# Editing a nanobody against an HTH HARE-type domain protein

The target was an HTH HARE-type domain-containing protein from Anaerolineae.

Target sequence: MKILEPDYNSPPITDQALKILDVLQDKPGEWMKRKEIALALGKRRLTPYDIELLQRLCDEKLAEIGKRPNPTPIGFEYAYRAMSED

Starting nanobody, numbered sequentially along the chain: QVQLQESGGGLVQAGGSLRLSCAASEHIDGINVLGWFRQAPGKEREFVAAINLLRRSTYYADSVKGRFTISRDNAKRTQYLQMSSLKPEDTAVYYCAASTGRYVSTRPEDWAYWGQGTQVTVSS

All structures and outcomes here came from computational prediction, not measurement, and real binding may differ.

## 1. T100S

Thr100, in the nanobody's CDR3, only grazed the target's Pro12. The serine mutant was predicted to bind far worse than the starting sequence, and no reliable pose was found for it. Serine keeps the hydroxyl and loses only a methyl group, so that faint contact did not explain such a large drop.

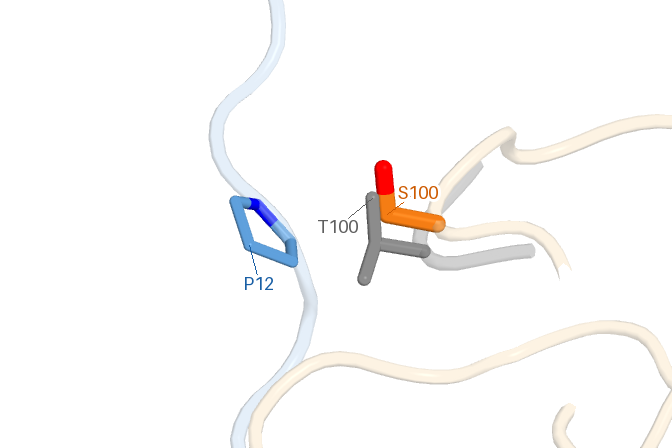
T100S beside target Pro12, overlaid on the parent's pose, with the old side chain gray, the new one orange and target residues blue. These views use one predicted model apiece and draw its polar contacts as dashes; only those that persist from model to model count as bonds in the text.

## 2. T106L

Thr106 in CDR3 rested against Ile3, near the target's N-terminus. Leucine reduced predicted binding, and the mutant could not be placed with confidence. A hydrophobic side chain would normally suit an isoleucine neighbour, so the contact offered no clear reason.

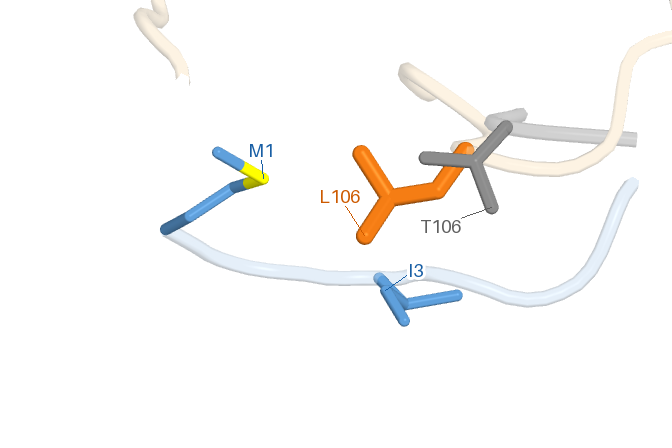
T106L with target Met1 and Ile3.

## 3. L34A

Leu34 in CDR1 had no consistent contact with the target. The alanine mutant came out ahead in the prediction and became the parent sequence.

Ala34 made no steady contact either, but the nanobody's Asn74 gained a hydrogen bond to target Asp22, and its Arg77 a salt bridge to target Asp15. The effect was probably indirect, with the smaller side chain letting nearby loops settle differently.

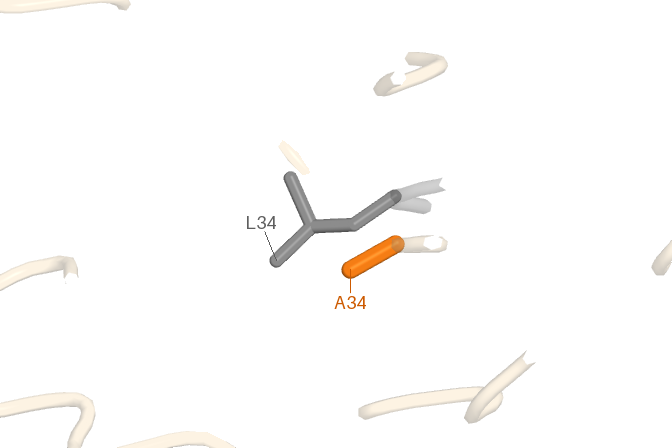
L34A, with no target residue close enough to be drawn.

## 4. D29E/L53I

Asp29 in CDR1 lay against target Thr14 and Asp15 and hydrogen-bonded to the Asp15 backbone, despite the two negative charges being close. Leu53 in CDR2 packed against target Leu18. The double mutant was a poorer predicted binder and was dropped.

Glu29 kept the same contacts, including the charge conflict. Ile53 only brushed target Leu18 and Gln25, and the nanobody's His27 stopped packing against Asp15. Looser packing may have been the cost, but neither edit could be singled out.

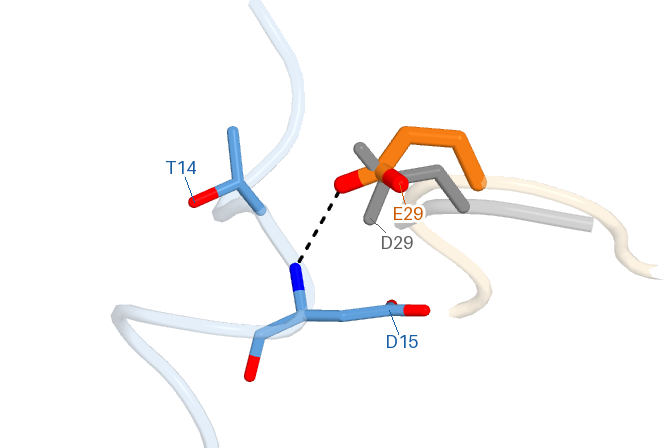
The D29E edit with target Thr14 and Asp15.

## 5. Y59W

Tyr59 in CDR2 leaned on the target's Met1. Tryptophan was predicted to be severely damaging and left no trustworthy pose. Its larger indole ring may not have fitted where the tyrosine did.

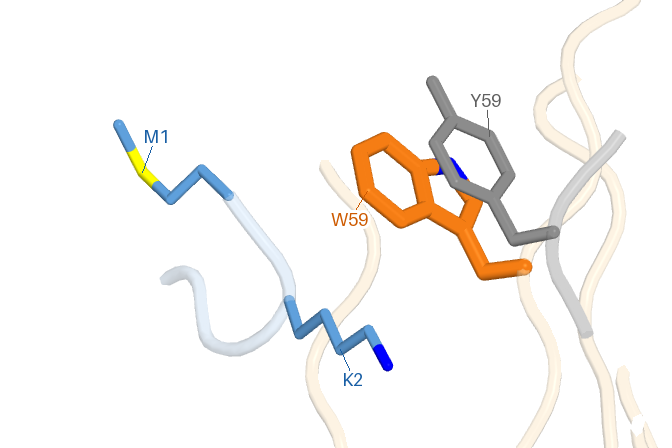
Y59W with target Met1 and Lys2.

## 6. N32M

Asn32 in CDR1 formed a hydrogen bond with the backbone of target Ile13. With methionine there, predicted binding fell sharply and the complex had no dependable arrangement. Methionine lacks asparagine's amide, so the edit probably removed a polar anchor that held CDR1 against this target loop.

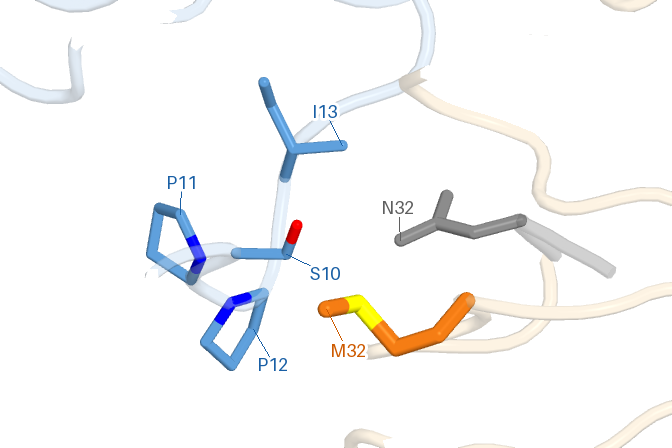
N32M beside target Ser10, Pro11, Pro12 and Ile13.

## 7. T100S/Y103N

In the parent sequence, Thr100 now packed against target Pro12, while Tyr103, also in CDR3, lay across target Lys2, Leu4 and Glu5. The pair of edits improved predicted binding, and both were carried forward.

Ser100 still rested on Pro12, but Asn103 had no steady partner. The nanobody also lost the packing of His27 against target Asp15, and of Phe47 and Thr106 against target Met1, so the contacts did not explain the gain. Since T100S alone had fared badly in the starting sequence, removing the aromatic ring may have mattered, although L34A had also entered in between.

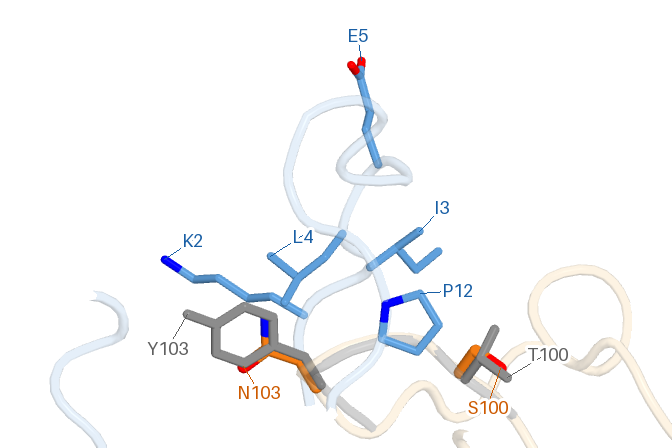
Y103N and T100S with target Lys2, Ile3, Leu4, Glu5 and Pro12.

## 8. D29S

Asp29 still sat against target Thr14 and Asp15, bonded to the Asp15 backbone and close to its negative charge. The serine mutant was predicted to bind much worse, with no convincing pose.

Removing a like charge might have been expected to help. Aspartate's packing and hydrogen bond were probably worth more than the repulsion cost, and serine may have been too short to reproduce them.

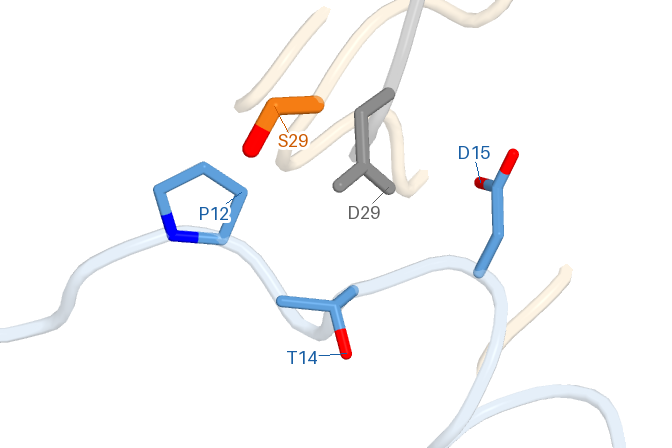
D29S overlaid on the parent's pose, with target Pro12, Thr14 and Asp15.

## 9. R102I

Arg102 in CDR3 formed a salt bridge with target Glu60, hydrogen-bonded to the Pro11 backbone and packed against Ile13. It also sat near the target's positively charged Arg56. Isoleucine was predicted to be advantageous, and this mutant became the parent sequence.

Ile102 packed against target Ile13, Glu60 and Leu62, and the pose shifted. The nanobody's His27 regained packing on Asp15, Tyr59 hydrogen-bonded to Glu85, and Asp110 met Tyr8. In exchange, Gly30 lost its hydrogen bond to target Asp15, Leu53 loosened from Leu18, and the nanobody's own Arg56 lost its bond to the Asp22 backbone.

The site probably suited a hydrophobic side chain, with nonpolar packing and relief from charge repulsion outweighing the lost salt bridge.

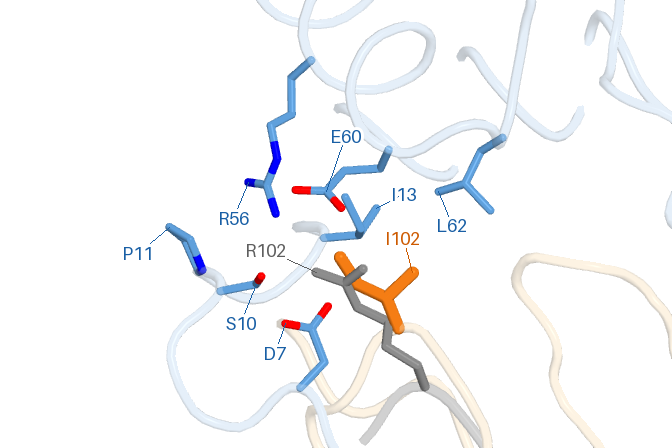
R102I among target Pro11, Ile13, Arg56, Glu60 and Leu62.

## 10. N103Y

Asn103 now touched target Leu4, and this edit restored the original tyrosine. The mutant came out far behind in the prediction, so asparagine stayed.

Tyr103 spread over target Leu4, Glu5 and Pro6. However, the nanobody's Ser100 lost Pro12, Ile102 lost Ile13, and Arg55 lost its hydrogen bond to the Lys61 backbone. The ring seemed to gain local contact by pulling CDR3 from a better position. This single edit isolated the preference for asparagine over tyrosine, at least in this background.

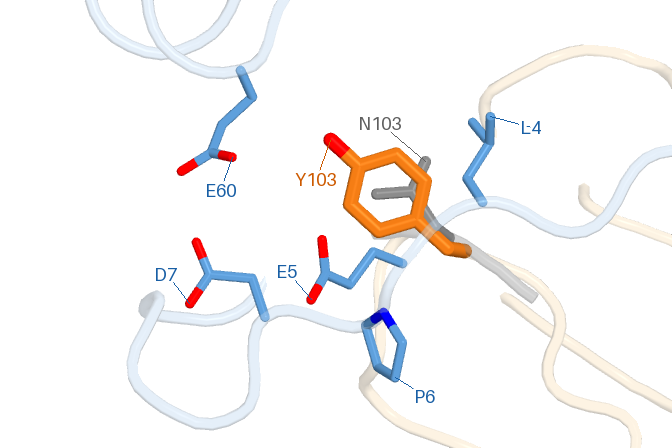
N103Y with target Leu4, Glu5, Pro6, Asp7 and Glu60.

## 11. T106L

Thr106 still rested against target Ile3 when leucine was tried in the updated parent sequence. Predicted binding was essentially unchanged, and threonine was retained.

Leu106 packed against the same Ile3. An edit that had been damaging in mutant 2 was now tolerated, suggesting that its effect depended on the rest of the loop or the pose. The extra hydrophobic bulk brought no advantage either time.

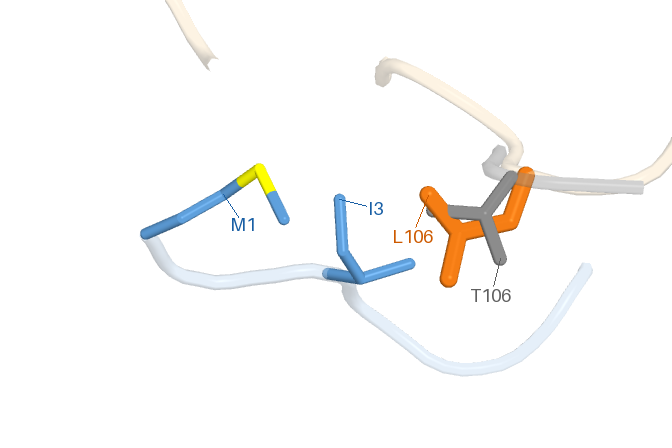
T106L in the updated parent sequence, with target Met1 and Ile3.

## 12. L54A

Leu54 in CDR2 nestled among target Ile13, Leu21 and Leu62, while its backbone hydrogen-bonded to Gln25. Alanine greatly reduced predicted binding.

Ala54 kept the backbone bond and the Leu62 contact but no longer reached Ile13 or Leu21. The nanobody's Gly30 regained its bond to target Asp15, while His27 lost its packing there, and Arg55 and Tyr59 lost their hydrogen bonds to Lys61 and Glu85. Leucine probably filled a hydrophobic patch and steadied the surrounding contacts in a way a methyl group could not.

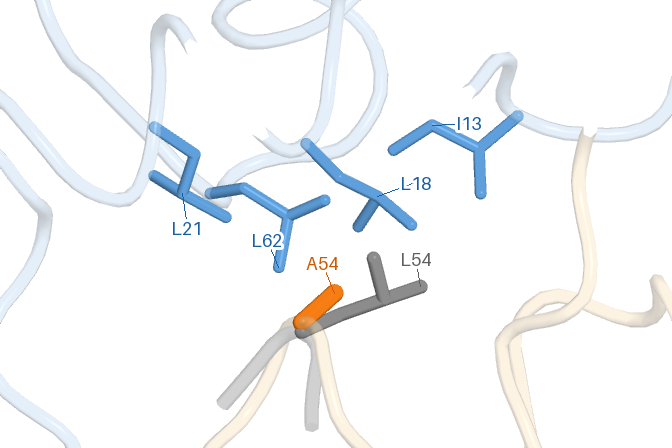
L54A with target Ile13, Leu18, Leu21 and Leu62.

## 13. R55H

Arg55 in CDR2 formed a salt bridge with target Glu85, packed against that residue and Leu62, and hydrogen-bonded to the Lys61 backbone. The histidine mutant was a far poorer predicted binder, and its position on the target was uncertain. Histidine is shorter and mostly uncharged at neutral pH, so it likely offered neither the reach nor the charge for these interactions.

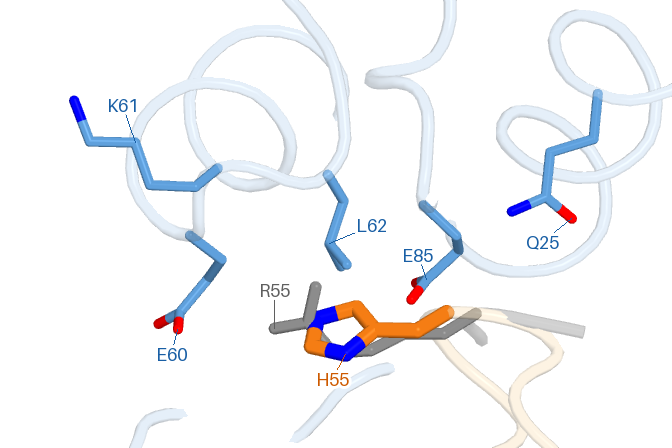
R55H with target Gln25, Glu60, Lys61, Leu62 and Glu85.

## 14. V104L

Val104 in CDR3 made only glancing contact with target Leu4. Leucine was predicted to be strongly damaging.

Leu104 packed against target Met1 instead. The nanobody's Gly30 regained its bond to Asp15, but His27 lost its packing there, and Asn32 and Arg55 lost their hydrogen bonds to the Ile13 and Lys61 backbones. The longer side chain may have nudged the nanobody out of register, so that a residue with little contact of its own disturbed distant anchors.

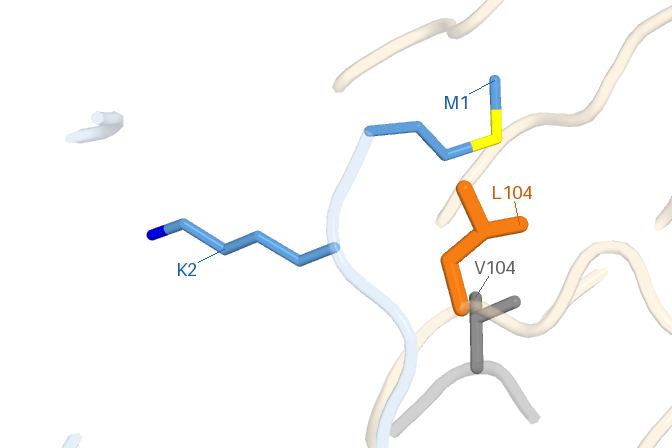
V104L with target Met1 and Lys2.

## 15. L53V

Leu53 by now only skimmed target Leu18 and Gln25. The valine mutant was predicted to bind better and became the parent sequence.

Val53 packed properly against Leu18, although the nanobody's Tyr59 lost its hydrogen bond to target Glu85. The shorter hydrophobic side chain may have sat more neatly against this helix. Isoleucine, which is also branched at the beta carbon but larger, had made only weak contact in mutant 4, though in another background and alongside another edit.

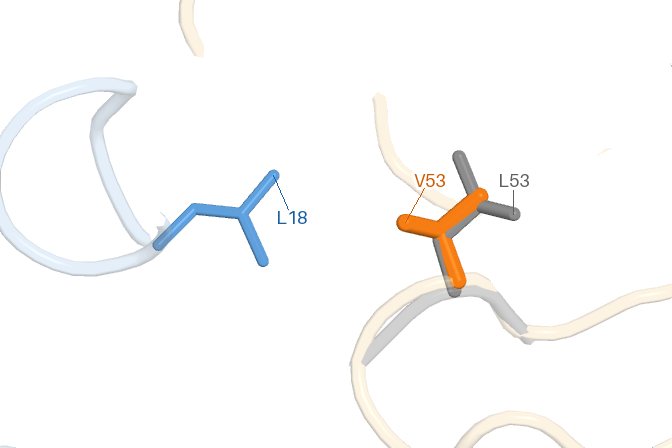
L53V beside target Leu18.

## 16. R55E

Arg55 still paired with target Glu85, lay against Leu62 and bonded to the Lys61 backbone. Glutamate caused a steep fall in predicted binding, and no credible pose emerged. Reversing the charge would turn the attraction to Glu85 into repulsion and remove arginine's hydrogen-bond donors. Together with the histidine result, this suggested a need for a long, positive side chain.

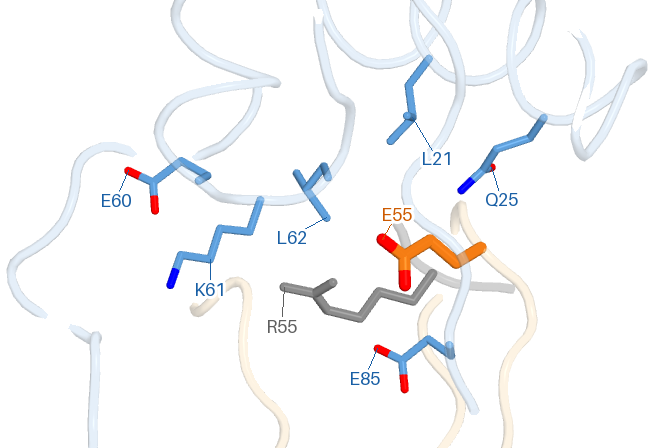
R55E overlaid on the parent's pose, with target Glu60, Lys61, Leu62 and Glu85.

## 17. R55H/R56H

Arg55 held its contacts with target Lys61, Leu62 and Glu85. Its CDR2 neighbour, the nanobody's Arg56, formed salt bridges with target Asp22 and Asp26, packed against Gln25, and hydrogen-bonded to that residue's side chain and backbone. The double mutant was predicted to bind far worse and gave no reliable pose.

Losing positive charge opposite an acidic surface was the likely cause. R55H alone had already been very damaging in the prediction, so the separate cost of R56H remained unknown.

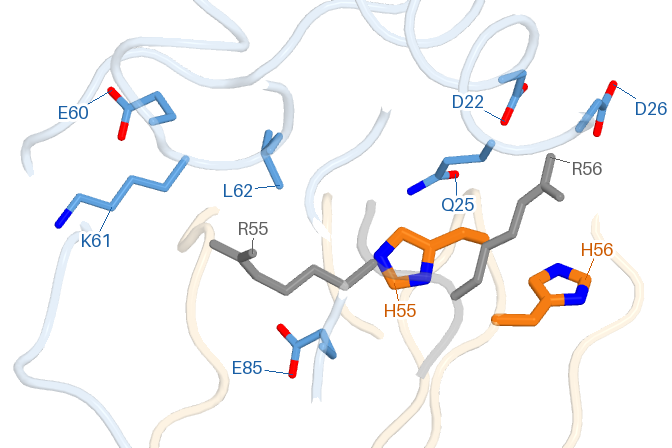
R55H and R56H overlaid on the parent's pose, with target Asp22, Gln25, Asp26, Lys61, Leu62 and Glu85.

## What the predictions favor for this target

The best design was mutant 15, which carried L34A/L53V/T100S/R102I/Y103N. It was predicted to bind far better than the starting nanobody, with a confidently modelled interface.

Final sequence: QVQLQESGGGLVQAGGSLRLSCAASEHIDGINVAGWFRQAPGKEREFVAAINVLRRSTYYADSVKGRFTISRDNAKRTQYLQMSSLKPEDTAVYYCAASSGINVSTRPEDWAYWGQGTQVTVSS

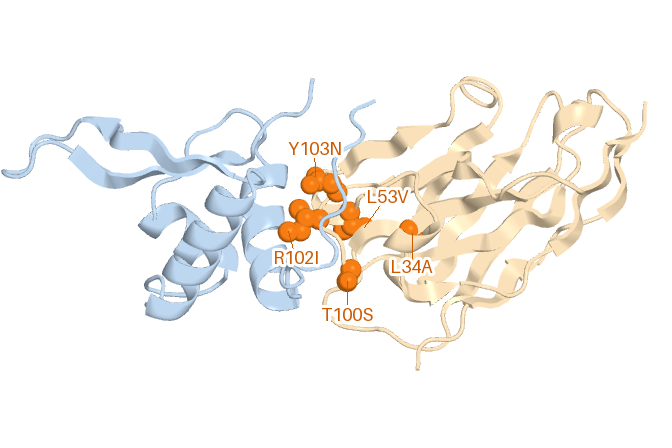
The final complex, with the target pale blue, the nanobody pale orange and side chains that differ from the start as orange spheres.

The predictions favored hydrophobic side chains of matching size on the target's nonpolar surface: Leu54 against Ile13, Leu21 and Leu62, Ile102 against Ile13 and Leu62, and the compact Val53 against Leu18. Beside these, they favored long, positive side chains facing acidic residues. The nanobody's Arg55 paired with target Glu85, and its Arg56 with Asp22 and Asp26, although Arg56 was never edited alone.

In CDR1, the predictions favored keeping the polar anchors, Asn32 on the target's Ile13 backbone and Asp29 on its Asp15 backbone, even with a like charge nearby. They also preferred a small alanine at nanobody position 34, which had no steady contact with the target.

The main thing to avoid was added bulk facing the target's N-terminal stretch. Trp59, Tyr103 and Leu104 each lowered predicted binding sharply, and Leu106 was at best neutral. Shrinking Leu54 or removing the positive charge of Arg55 was similarly costly in the prediction.